The target was FlhA from Gammaproteobacteria, a component of the flagellar protein export machinery. The site was a patch of strands, loops and neighbouring helices, and the binder was a 126-residue nanobody. Numbering runs sequentially along each chain, not by an antibody scheme.

Target sequence: MRVALGRAIVQQWFAGQETLNVMGLDAQLEQVLVQAMNGNGAMEPGLAETLMTQAQQALERHESSGEPPVLVVQHSLRAVLSRFLRRRLRHMSVLSQAEIPDDRTLRVTTVVGGR

Starting nanobody: QVQLQESGGGLVQAGGSLTLSCAVSGLSSDITAMGWFRQAPGKEREFVAAIIIILGSTYYTDSVKGRFTISRDNAKNTVFLQMNSLKPEDTAVYYCAAGREFSLGRLRSQSGYDYWGQGTQVTVSS

At the start, Ile54 and Leu55 of the nanobody's CDR2 packed around target Val72, while CDR3 ran along target Asp102 to Arg107. From the framework, Arg72 formed a salt bridge with target Glu30, and Asn74 rested on target Ala27 and Gln31. All structures and outcomes here were computed, not measured. Each mutant was compared with the baseline, meaning the best design up to that point.

With G105A present, predicted binding appeared enhanced, and this mutant became the baseline. Neither glycine nor alanine at this CDR3 position kept a steady contact with the target, so the contacts don't explain the gain. Alanine restricts the backbone more and may have steadied the loop.

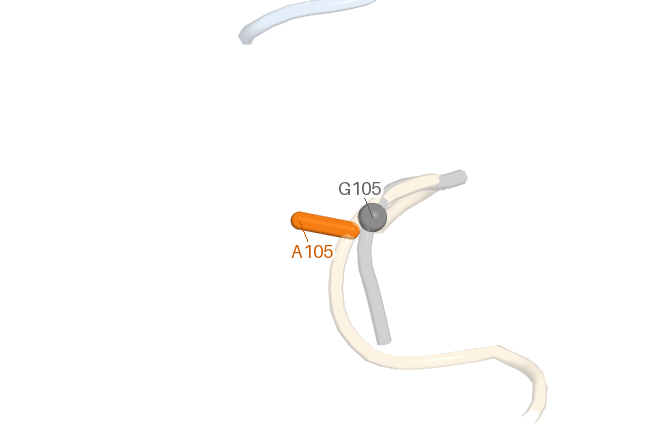
G105A, with no target residue near enough to draw; close-ups show the old side chain in gray, the new one in orange and target residues in blue. These views use one predicted model apiece and draw its polar contacts as dashes; some don't hold up in repeat predictions, and the text doesn't count them.

S29I was expected to leave affinity intact, so the baseline stayed. In CDR1, Ser29 had only grazed target Val108 and Val111, and isoleucine made no lasting contact at all. Its extra hydrophobic surface apparently found nothing to cover.

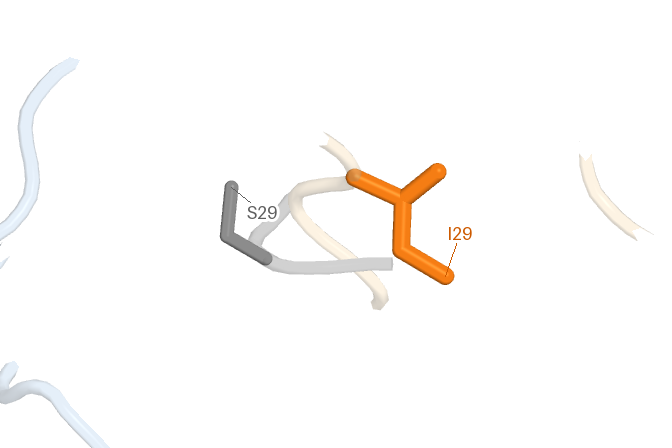
S29I, with the old binder laid onto the new pose and no target residue near enough to draw.

The I54E+S103D mutant was one to drop, predicted to bind far worse. Ile54 had packed against target Val72 and Val108 and shared a backbone hydrogen bond with target Gln74, while Ser103 in CDR3 had rested on target Thr105. The mutant could not be placed reliably. Burying a carboxylate among valines is a likely cost, although the aspartate may also have contributed.

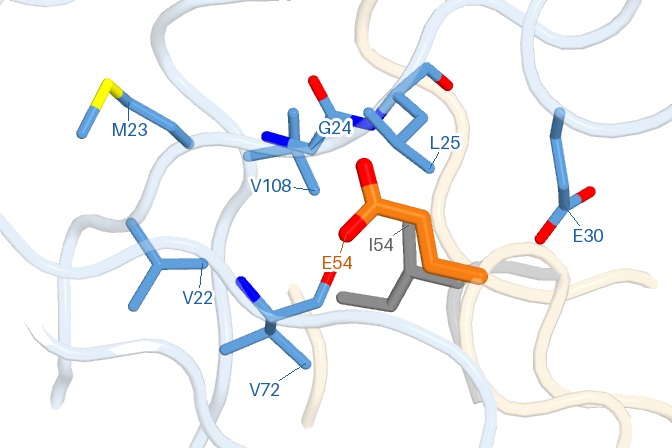
I54E laid onto the earlier design's pose, near target Gly24, Leu25, Glu30, Val72 and Val108.

Modelling L104F suggested unchanged binding, and it was not kept. Leu104 in CDR3 had leaned on target Asp102, and phenylalanine did the same while also reaching target Gln97. Binder Thr32 and Ile54 picked up packing on target Val108 and Leu106, respectively. Additional contacts did not automatically make a better design.

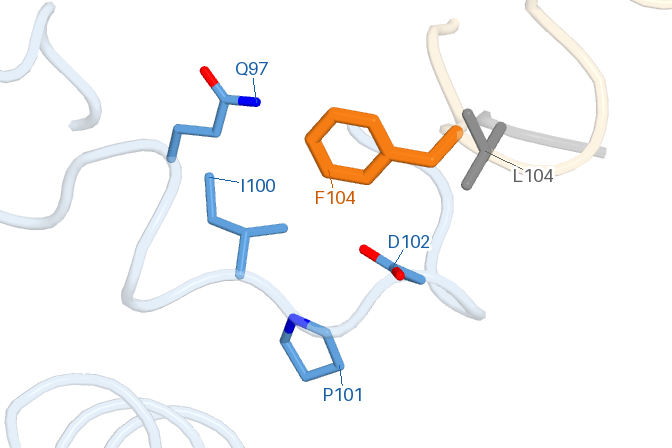
L104F beside target Gln97, Ile100, Pro101 and Asp102.

For L55Q+R100Q, the computed strength of binding shrank sharply, and the pair was discarded. Leu55 had nestled against target Val72, Ser96 and Gln97, while Arg100 in CDR3 had sat near the like charge of target Arg107. No dependable pose emerged. Since removing that repulsion seems unlikely to hurt, the more polar side chain at 55 is the likelier culprit, though the two mutations weren't separated.

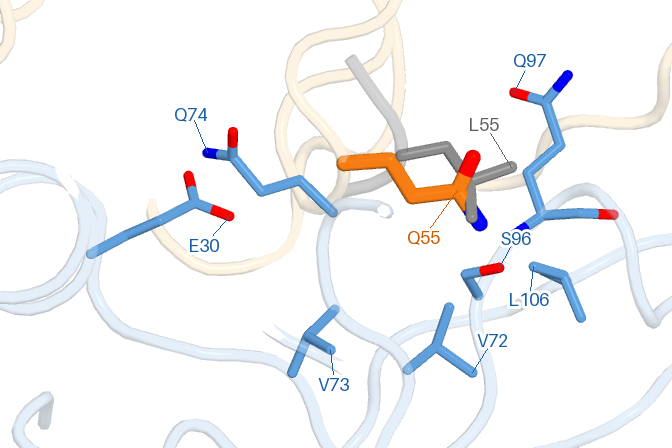
L55Q with target residues including Val72, Ser96, Gln97 and Leu106.

Carrying L27H+I53A, the binder was unchanged in predicted binding, so the baseline held. Position 27 in CDR1 made no steady contact as leucine or histidine, and position 53 in CDR2 just brushed target Glu30 as isoleucine or alanine. Neither side chain seemed to bear much of the interface.

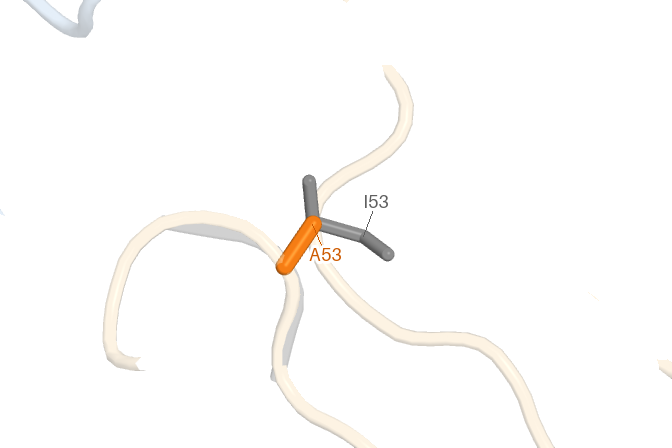
I53A, with no target residue close enough to show.

In the presence of I54L+S103N, modelled binding appeared diminished, and neither mutation was kept. Leu54 still packed against target Val72 and Val108, but the backbone hydrogen bond to target Gln74 was gone. Asn103 lay against target Arg104 and Thr105, hydrogen bonding to the latter and to the backbone of target Asp103. Those new polar contacts may have failed to offset a poorer CDR2 fit, but either mutation could have been responsible.

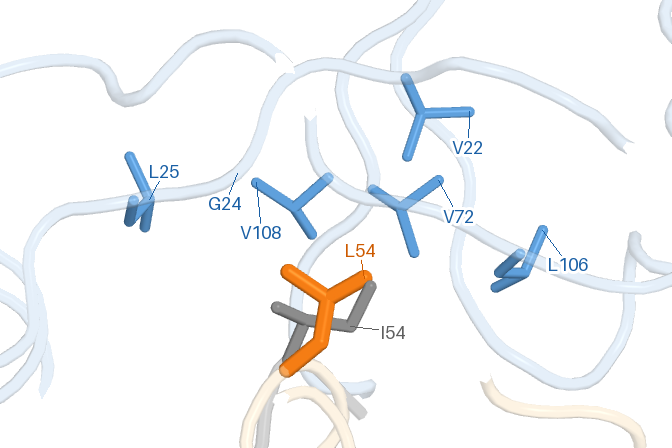
I54L among target Val22, Gly24, Leu25, Val72, Leu106 and Val108.

T32L was expected to lower affinity greatly and was rejected. Thr32 in CDR1 had been in glancing contact with target Leu106, Arg107 and Val108, and with leucine there was no trustworthy pose. A plausible reading is that the gap beside this target strand had room only for a small side chain.

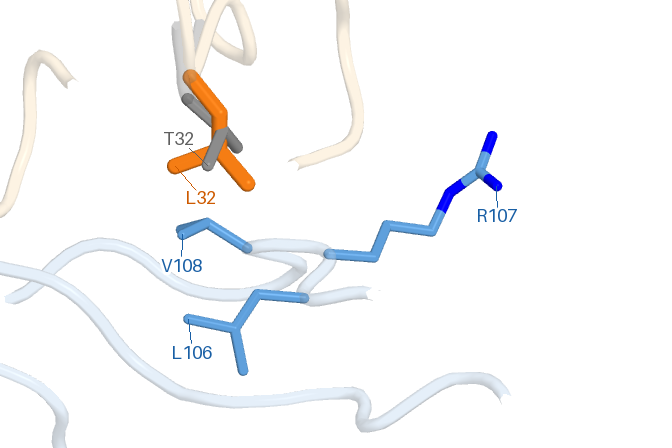
T32L next to target Leu106, Arg107 and Val108.

The D30L+F102S mutant was a drop, with weaker predicted binding. Position 30 in CDR1 skimmed target Val108 both before and after. In CDR3, Ser102 kept the backbone hydrogen bond to target Leu106 but lost the packing that the phenylalanine had supplied there. That loss is the most visible explanation, though it wasn't isolated, and new packing of binder Thr32 on target Val108 did not rescue the pair.

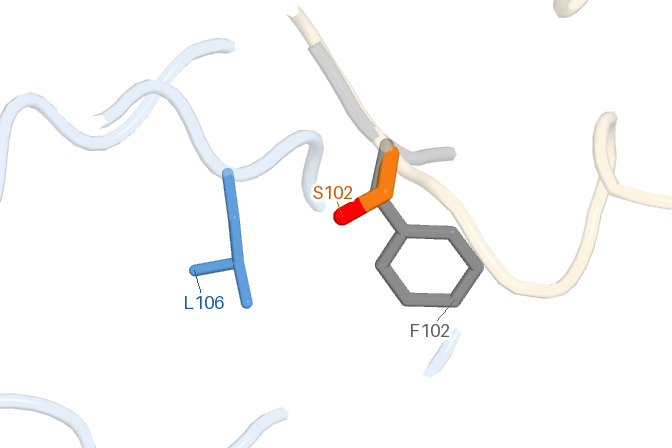
F102S beside target Leu106.

The calculation for R106F suggested much poorer binding, so arginine stayed. Binder Arg106 in CDR3 had only lightly touched target Thr105, yet the mutant had no convincing placement. So slight a contact doesn't explain so large a loss; the arginine may have mattered for the shape of the loop.

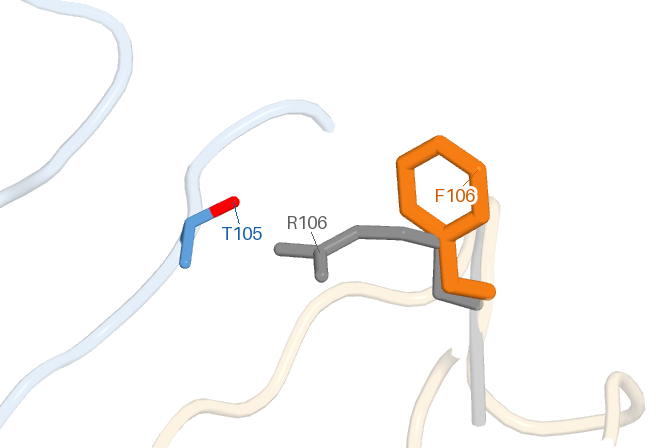
R106F beside target Thr105.

For L55N+Y59L, predicted binding strength fell steeply, and the baseline was retained. In CDR2, Leu55 had packed against target Val72, Ser96 and Gln97, and Tyr59 had hydrogen bonded to that same glutamine. The mutant's pose was too uncertain to read. Asparagine is a poor substitute for leucine's nonpolar surface, and a leucine side chain cannot hydrogen bond, so both mutations could have hurt.

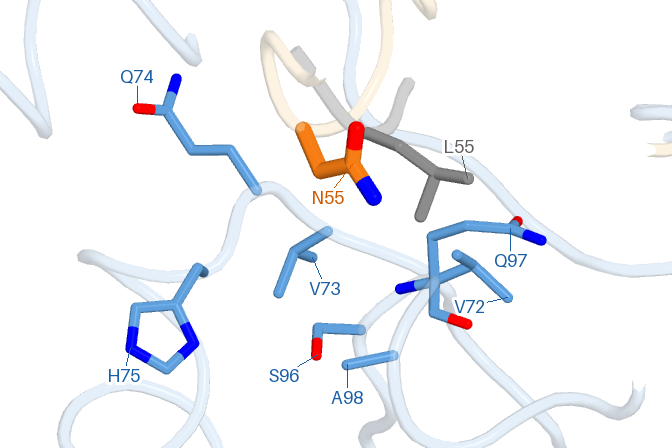
L55N with target residues including Val72, Gln74, Ser96 and Gln97.

Carrying L55P, the binder matched the baseline in computed binding and did not replace it. The pose shifted, with Pro55 lying against target Val72, Val73, Gln74 and Gln97. Binder Ile54 gave up target Val72 and its backbone bond to Gln74 for packing on Gly24 and Val111. Target Glu30 lost its salbridge partner, binder Arg72, but gained a hydrogen bond from the backbone of binder Gly56. Proline's nonpolar ring may explain why it was tolerated when the pairs containing glutamine or asparagine here were not.

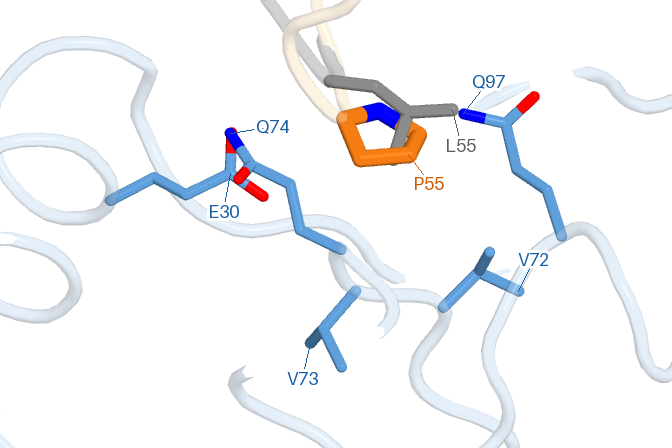
L55P, with the old binder laid onto the new pose, near target Glu30, Val72, Val73, Gln74 and Gln97.

With Y59W present, predicted binding appeared unaffected, and tyrosine was retained. Tryptophan traded the hydrogen bond to target Gln97 for a faint touch. Meanwhile, binder Thr32 packed against target Val108, and binder Ala105 gained a backbone hydrogen bond with target Asp102. The tyrosine's bond was apparently either dispensable or compensated for.

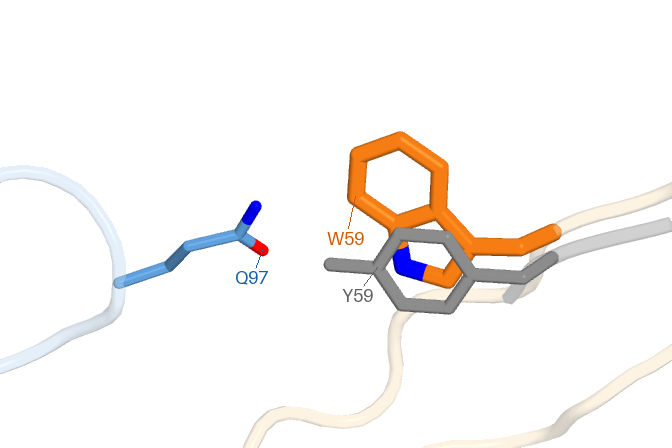
Y59W beside target Gln97.

I54F was expected to raise affinity substantially, and it joined G105A in the baseline. Isoleucine had packed against target Val72 and Val108, with a backbone bond to Gln74, whereas phenylalanine lay against target Gly24, Leu25 and Val108. Neighbouring Leu55 gained packing on target Ile100 and Leu106, although binder Tyr59 lost its bond to target Gln97. Glycine has no side chain, so target Gly24 probably left a shallow space that a flat ring could fill better than a branched aliphatic group.

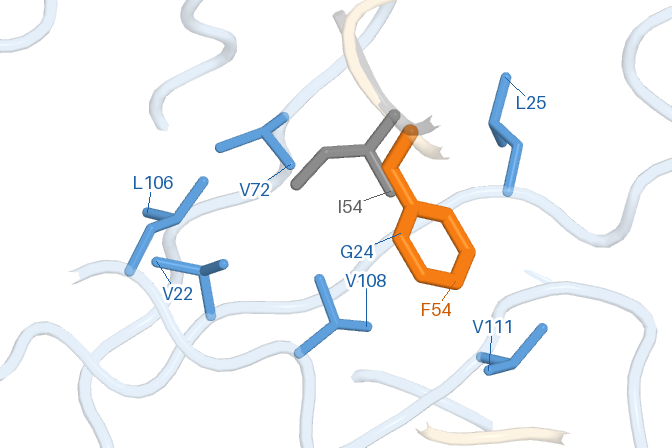
I54F among target Val22, Gly24, Leu25, Val72, Leu106, Val108 and Val111.

The F54L mutant was one to discard, predicted to bind far worse. Leucine fell back on the isoleucine-like arrangement, packing against target Val72 and Val108 with a backbone bond to Gln74. Binder Tyr59 regained its bond to target Gln97, while binder Leu55 lost target Ile100 and Leu106. This reversal suggests that position 54 needed the ring's size and shape as well as hydrophobicity.

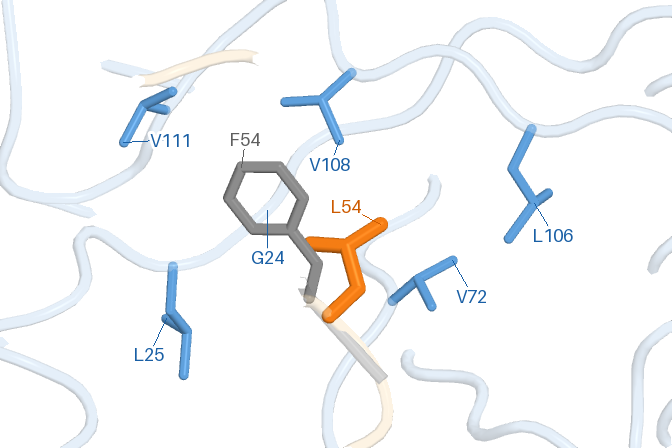
F54L among target Gly24, Leu25, Val72, Leu106, Val108 and Val111.

Modelling G56R+G99S suggested unchanged binding, so the pair was not adopted. Neither glycine had made steady contact, nor did Ser99 in CDR3, but Arg56 in CDR2 packed against target Glu30 and Gln74 and formed a salt bridge with the glutamate. Binder Arg72 lost its own bridge to that residue, so one arginine effectively replaced another. Binder Phe54 reached target Val111, and binder Leu104 and Ala105 made backbone bonds with target Asp102. Against that, binder Leu55 lost target Leu106, and binder Ser57 lost a hydrogen bond to target Gln97. The gains and losses may simply have cancelled.

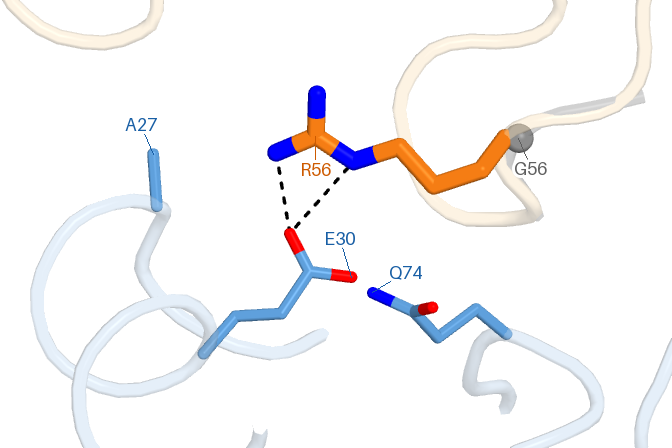
G56R near target Ala27, Glu30 and Gln74.

Carrying T32S+G56R, the binder was improved in predicted binding and became the baseline. Ser32 grazed only target Val108, where threonine had also brushed Leu106 and Arg107. Arg56 again packed against target Glu30 and Gln74, this time without a salt bridge. Binder Tyr59 packed and hydrogen bonded with target Gln97, and binder Ser103 exchanged packing on target Thr105 for a bond to the backbone of target Asp102. Binder Arg72 lost its salt bridge, and binder Leu55 lost target Leu106. A smaller residue at 32 may have let the nanobody settle better, which would fit the T32L result, but neither mutation was tested alone.

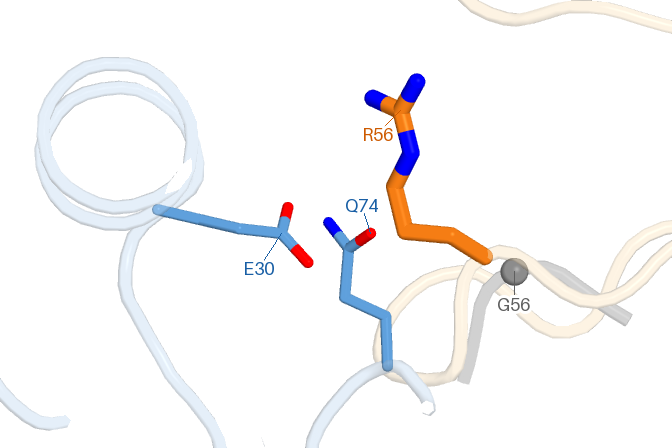
G56R beside target Glu30 and Gln74.

The best design overall was therefore T32S+I54F+G56R+G105A. It was predicted to bind far better than the starting nanobody, and its interface was modelled with confidence.

Final nanobody: QVQLQESGGGLVQAGGSLTLSCAVSGLSSDISAMGWFRQAPGKEREFVAAIIIFLRSTYYTDSVKGRFTISRDNAKNTVFLQMNSLKPEDTAVYYCAAGREFSLARLRSQSGYDYWGQGTQVTVSS

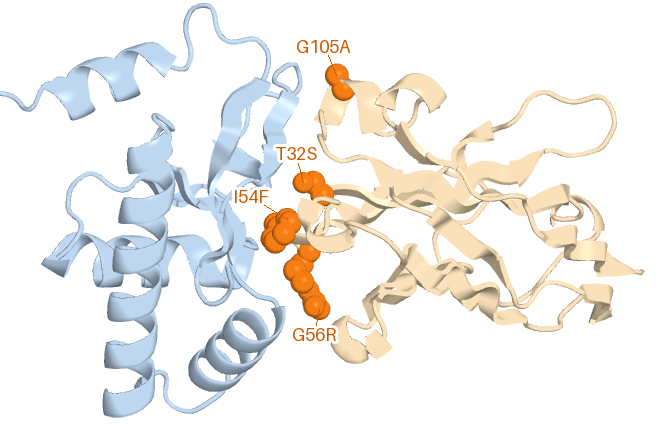
The whole final complex, with the target in pale blue, the binder in pale orange and the side chains that differ from the start as orange spheres.

For this target, the predictions favored a hydrophobic CDR2 anchor: an aromatic ring at binder position 54 over target Gly24, Val108 and Val111, and a nonpolar neighbour at 55 against target Val72 and Gln97. Phe54 gave the largest single gain. In CDR3, they favored keeping Phe102, with its packing and backbone bond to target Leu106, along with binder Arg106 and alanine rather than glycine at 105. Serine at binder position 32 and arginine at 56 were favored as a pair, while positions 27, 29, 53, 59 and 104 tolerated the substitutions tried without benefit.

The predictions argued against shrinking the binder's Phe54 to leucine, adding bulk at 32 or swapping its Arg106 for phenylalanine. Less certainly, because the evidence came from double mutants, they also argued against a negative charge at 54, polar amides at 55 and losing the ring at 102.